# Fitting a nanobody to a bacterial plasmid stabilization protein

How can a binder cover hydrophobic side chains without stranding the charged groups beside them? A helical site on a bacterial plasmid stabilization protein poses this problem, mixing acidic residues with leucines and alanines. All structures and binding effects described here are computed, and none has been measured.

Target sequence: MSRPCRFAPPAENDLEDIALFIAADSPRRALSFVAELRAHCARIVDQPEAYPLREEYGAGIRITVHGRYLIFHAIRDDALVIERILHGARHLDWVRL

Starting nanobody: EVQLVESGGGLVQAGGSLRLSCAASGFTFSDNPMGWYRQAPGKQRVVVASISRRGEAFYSNSVKGRFTISRDNAKNTVYLQMNSLKPEDTAVYYCAKILSLSEVTDPDYFDYWGQGTQVTVSS

Numbering is sequential along each chain, and residues are the nanobody's unless assigned to the target. CDR1, CDR2 and CDR3 are its binding loops. Each candidate is built from and compared with the incumbent, the best design so far.

## S to L at position 52, L to W at position 101

S52 in CDR2 grazes target E16, D17 and L20, while L101 in CDR3 rests against target L15, E16 and V34. What does enlarging both do?

Prediction: A large loss, so the start remains the incumbent. No reliable pose emerges; crowding at either position could be responsible.

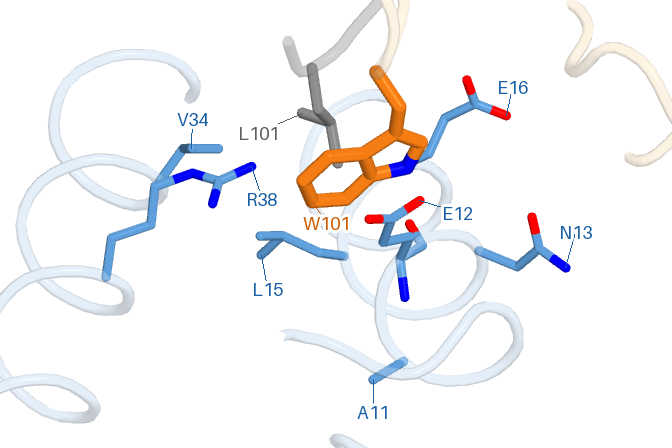
L to W at position 101, overlaid on the incumbent's pose, with the old side chain gray, the new one orange and target residues, including L15, E16 and V34, blue. Only one of the repeated predictions is pictured each time, with dashes for its possible hydrogen bonds; the text follows the consensus of the predictions, so the two can differ.

## D to S at position 31

D31 in CDR1 has no steady target contact. Does its charge matter?

Prediction: Binding is essentially unchanged, and the incumbent stays. S31 is equally detached, which may explain the indifference, although L101 leaves target V34.

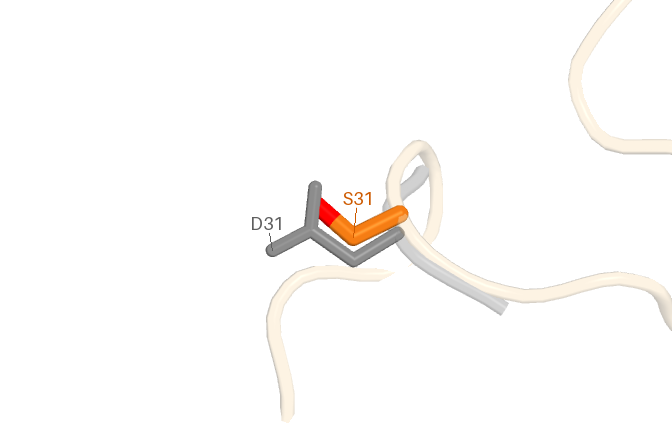
D to S at position 31, with no target residue close enough to draw.

## R to S at position 54

R54 in CDR2 hydrogen-bonds to target N13 and forms a salt bridge with target D17. How does a small polar residue compare?

Prediction: Serine is predicted to diminish binding greatly and is dropped. The complex cannot be modelled confidently, probably because serine lacks the reach and charge to pair with target D17.

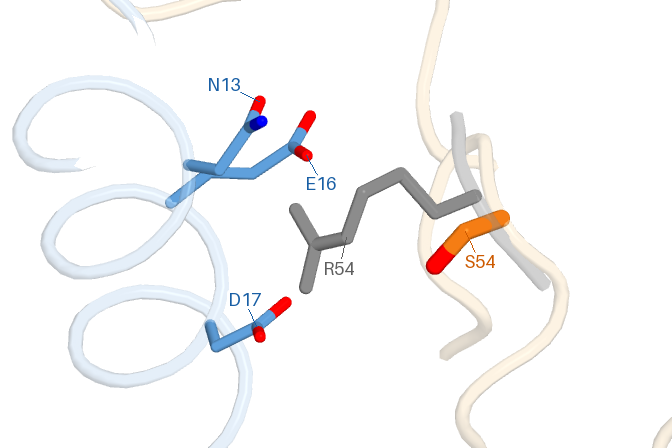
R to S at position 54, beside target N13, E16 and D17.

## P to Y at position 33

P33 in CDR1 lies against target E16 and L20. What happens with an aromatic ring here?

Prediction: The predicted loss is large, and P33 stays. No dependable pose is found; tyrosine may be too bulky, or the loop may need proline's rigidity.

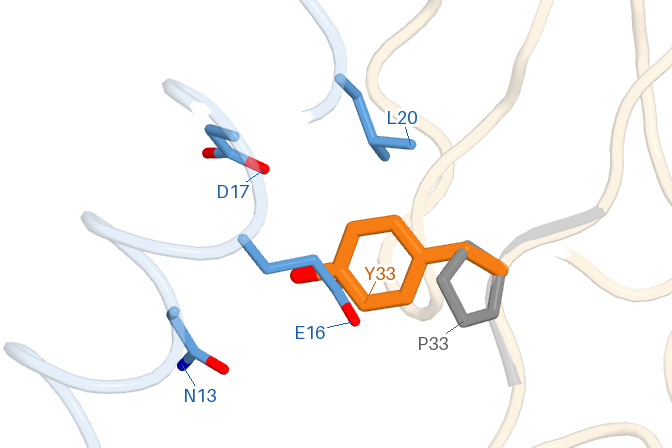
P to Y at position 33, overlaid on the incumbent's pose near target E16 and L20.

## P to K at position 33, R to D at position 54

P33 touches target E16 and L20, and R54 engages target N13 and D17. What follows from adding one charge and reversing another?

Prediction: Binding falls sharply, and neither substitution is kept. There is no convincing pose. Aspartate could repel target D17, though losing proline may also contribute.

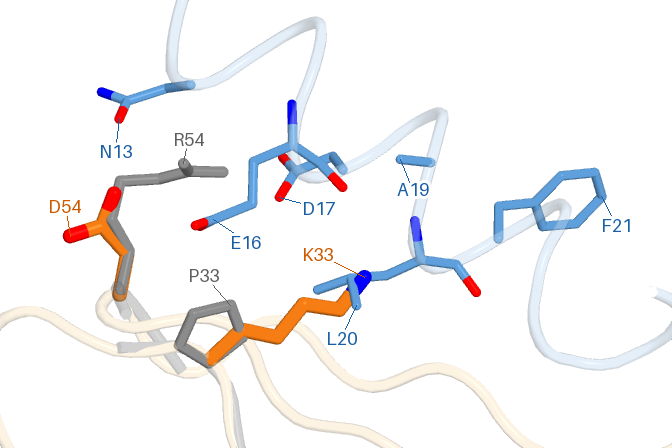
P to K at position 33 and R to D at position 54, overlaid on the incumbent's pose near target E16, D17 and L20.

## S to I at position 52, R to Y at position 53

S52 skims the target, while R53 in CDR2 hydrogen-bonds to target N13 and pairs with target E16. How do less polar replacements fare?

Prediction: A large loss leaves the incumbent in place. Without a trustworthy pose, crowding at 52 and lost charge at 53 are only possible explanations.

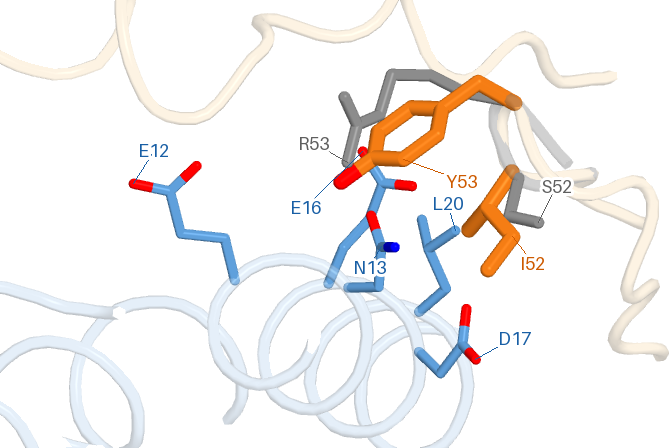
S to I at position 52 and R to Y at position 53, overlaid on the incumbent's pose near target N13, E16 and D17.

## E to V at position 103, Y to L at position 109

Neither of these CDR3 residues touches the target steadily. What do aliphatic side chains change?

Prediction: The pair is predicted to boost binding, and this candidate becomes the incumbent. V103 packs against target E16, A19 and L20, while L109 makes no steady contact. T105 reaches target A23, but P33 and L101 give up some packing. Replacing an acid with a hydrophobic group near target E16 plausibly helps, though the two substitutions share the credit.

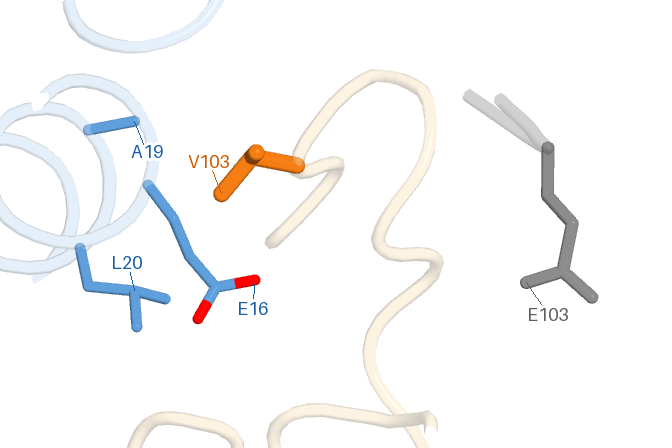
E to V at position 103, with the old binder overlaid on the new pose near target E16, A19 and L20.

## N to Y at position 32

N32 in CDR1 has no stable partner on the target. Does a larger residue make a difference?

Prediction: No appreciable change, so N32 stays. Y32 also finds no partner, and L101's renewed contact with target L15 and E16 apparently adds little.

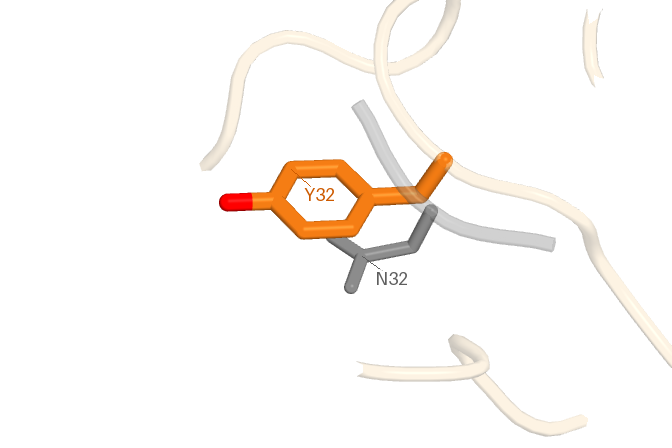
N to Y at position 32, with no target residue within drawing range.

## V to E at position 103, T to S at position 105

V103 covers target E16, A19 and L20, and T105 in CDR3 meets target A23. What if glutamate returns alongside a serine?

Prediction: Binding holds level, and the incumbent stands. E103 disengages, but the pose shifts and S105 hydrogen-bonds to the backbone of target P27 and L31. L101 also meets target A19 and V34. These contacts may offset the lost valine packing.

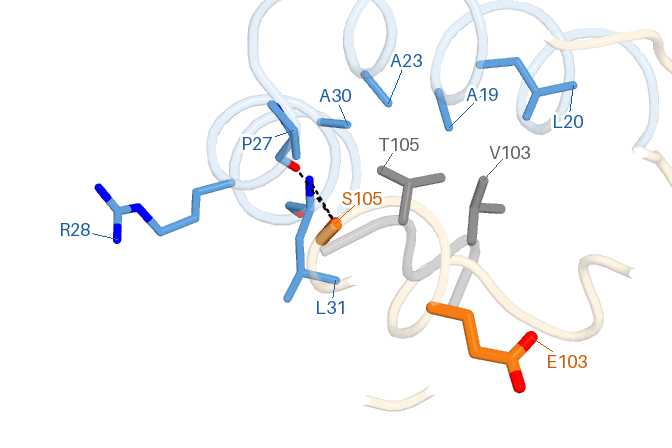
V to E at position 103 and T to S at position 105, near target L20, A23, P27 and L31.

## P to M at position 33, S to M at position 100

P33 now rests on target E16, which S100 in CDR3 only brushes. How do two flexible methionines fare?

Prediction: They are predicted to diminish binding greatly and are discarded. No credible pose results. Every replacement of P33 so far accompanies a loss, making it a suspect, but M100 is not cleared.

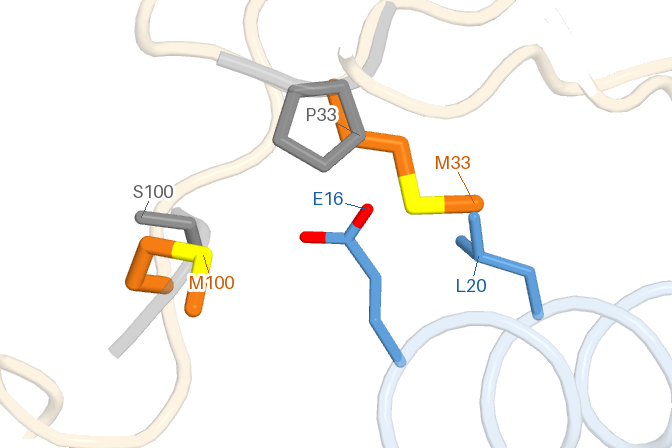
P to M at position 33 and S to M at position 100, overlaid on the incumbent's pose near target E16 and L20.

## I to F at position 98

I98 in CDR3 makes only glancing contact with target L20 in the incumbent. What does phenylalanine do?

Prediction: The result is about even, and I98 stays. F98 packs against target L20, but the pose shifts, V103 leaves target A19 and L20, and R53 loses its backbone hydrogen bond with target E16. One contact seems to be traded for others.

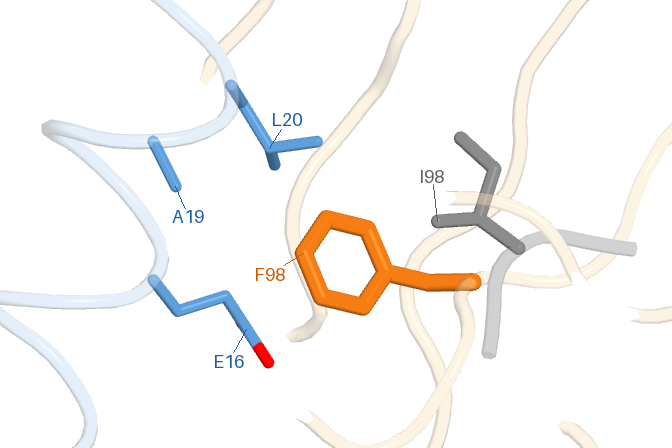
I to F at position 98, beside target E16, A19 and L20.

## R to T at position 53, L to I at position 101

R53 bonds with target N13 and E16, while L101 now just grazes target R38. What is the effect of two beta-branched residues?

Prediction: Little changes overall, and the incumbent remains. In a shifted pose, T53 hydrogen-bonds to target E16 and I101 packs against target A19, L31 and V34, while V103 and T105 lose packing. R54 gains a salt bridge with target E16, perhaps covering for the missing arginine.

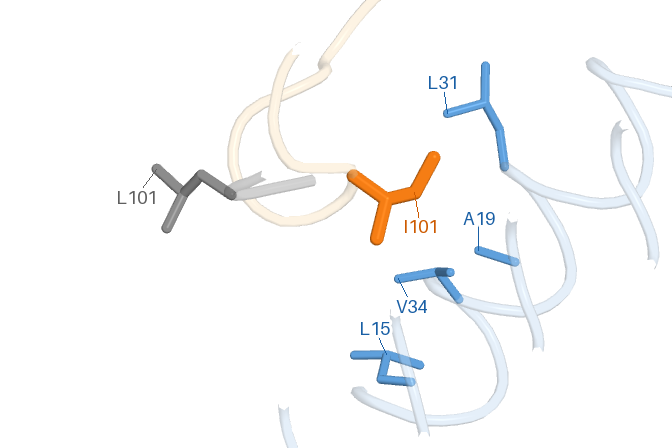
L to I at position 101, with the old binder overlaid on the new pose near target A19, L31 and V34.

## S to K at position 52, T to M at position 105

S52 sits lightly against target E16, D17 and L20, and T105 touches target A23. How do longer side chains, one positively charged, fare?

Prediction: A large loss rules out the pair, and no pose is dependable. All three larger residues tried at 52 accompany losses, suggesting limited room, but none is tested alone.

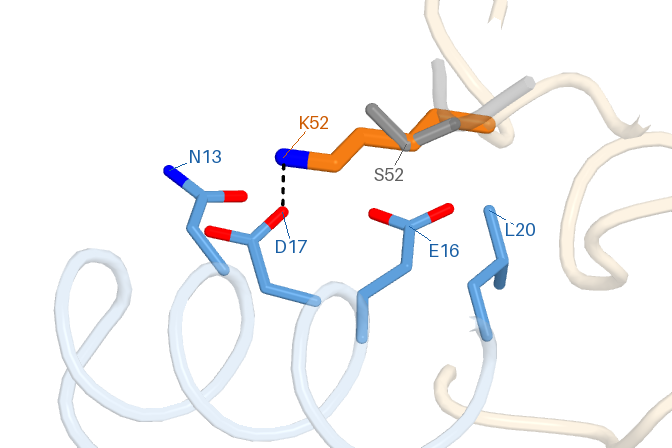
S to K at position 52, near target E16, D17 and L20.

## S to E at position 102

S102 in CDR3 has no lasting target contact. What does a negative charge do here?

Prediction: Binding is about the same, so S102 stays. E102 forms a salt bridge with target R38, whose benefit may be cancelled by the cost of stripping water from both charges.

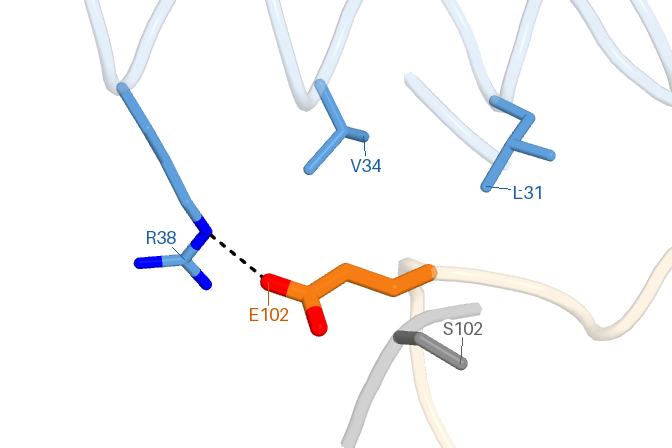
S to E at position 102, near target L31, V34 and R38.

## R to G at position 54, V to E at position 103

R54 contacts target N13 and D17, and V103 lies against target E16, A19 and L20. What happens when both change?

Prediction: The predicted loss is large, and the incumbent holds. Neither new residue keeps a steady contact, although L101 gains packing. Since E103 is tolerated in another combination, the missing R54 salt bridge is the likelier cause.

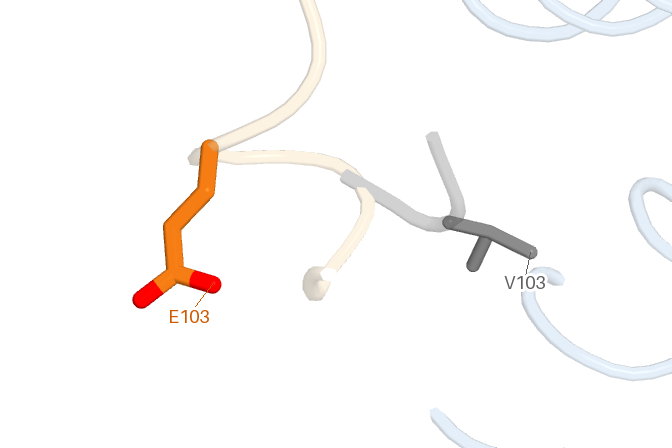
V to E at position 103, with the old binder overlaid on the new pose and no target residue close enough to draw.

## S to R at position 100

S100 scarcely reaches target E16. What does a long, positive side chain change?

Prediction: A gain, making this candidate the incumbent. R100 forms a salt bridge with target E12. The pose shifts, bringing P33 onto target L20, framework V47 onto target P27 and S52 onto target E16, while V103 and T105 lose packing. Pairing another target acid probably outweighs those losses.

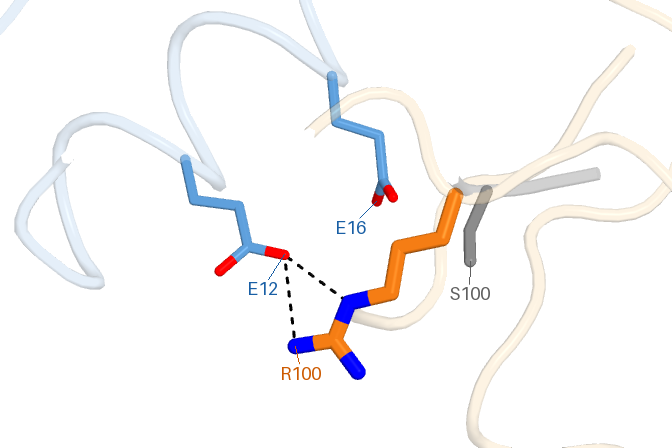
S to R at position 100, beside target E12 and E16.

## R to K at position 53, R to S at position 54

R53 now bridges target E12 and E16 and hydrogen-bonds to target N13, while R54 pairs with target D17. How do lysine and serine compare?

Prediction: They are predicted to diminish binding sharply, so both arginines stay. K53 hardly touches the target, S54 disengages, and R100 and S102 lose their bonds to target E12. Serine at 54 is damaging alone in the starting design and could suffice to explain this.

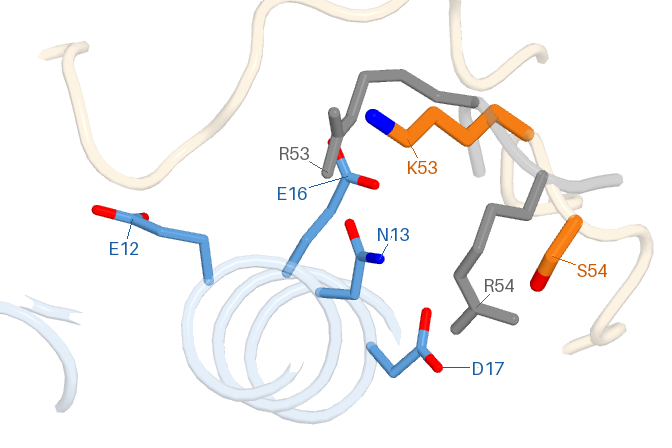
R to K at position 53 and R to S at position 54, near target E12, N13, E16 and D17.

## R to K at position 53, L to A at position 109

R53 holds target E12, N13 and E16, and L109 now packs against target P27 and L31. What if lysine comes with a trimmed leucine?

Prediction: A large loss, and neither substitution is kept. K53 retains only a hydrogen bond to target N13, A109 loses contact, and R100 parts from target E12. Lost salt bridges, lost packing or both could be responsible.

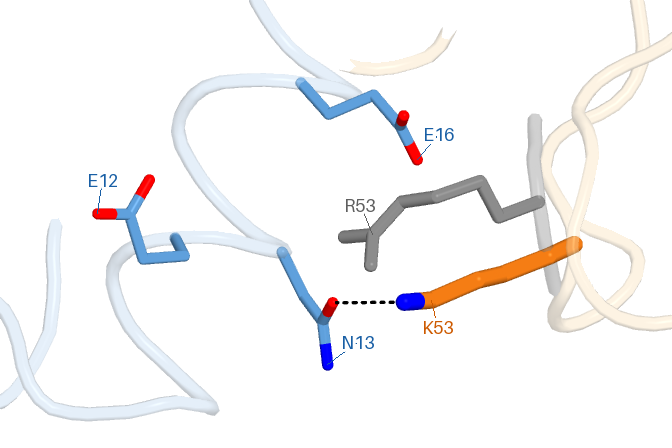
R to K at position 53, beside target E12, N13 and E16.

## P to G at position 107

P107 in CDR3 lightly brushes target L31. Does loosening the loop matter?

Prediction: The effect is neutral, and P107 stays. G107 makes the same faint contact and L101 picks up target E16, suggesting that this proline is not essential.

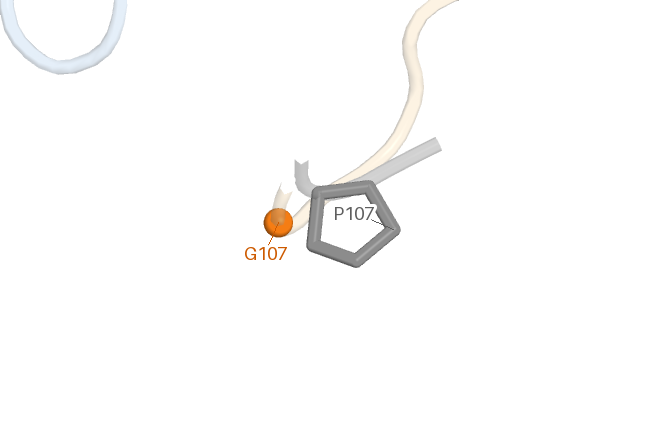
P to G at position 107, with no target residue near enough to draw.

## The final design and what this target wants

The best design is the last incumbent, carrying S to R at position 100, E to V at position 103 and Y to L at position 109. Its predicted gain over the start is large, and its interface is modelled with moderate confidence.

Final nanobody: EVQLVESGGGLVQAGGSLRLSCAASGFTFSDNPMGWYRQAPGKQRVVVASISRRGEAFYSNSVKGRFTISRDNAKNTVYLQMNSLKPEDTAVYYCAKILRLSVVTDPDLFDYWGQGTQVTVSS

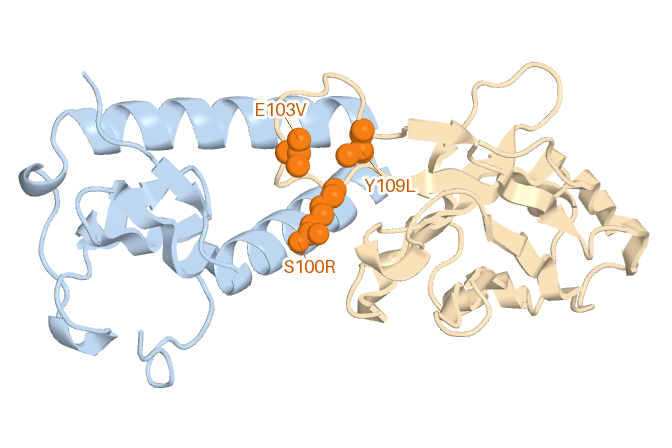
The final complex, with the target pale blue, the binder pale orange and side chains that differ from the start as orange spheres.

The predictions favor long, positive side chains facing the target's acids: R53 for target E12 and E16, R54 for target D17, and R100 for target E12. Single substitutions support arginine at 54 and 100. Position 53 is less settled, since threonine is tolerated alongside I101, whereas lysine and tyrosine appear only in losing pairs.

Beside these charges, the models favor hydrophobic packing. P33, F58 and I98 gather around target L20, while V47, L109 and F110 meet target P27. V103 arrives with a predicted gain but has no steady contact in the final pose.

The predictions argue against removing R54, replacing P33 with a large residue and, less certainly, enlarging S52. They also favor judging the whole interface, because a new contact, such as that of F98 or E102, can leave expected binding unchanged.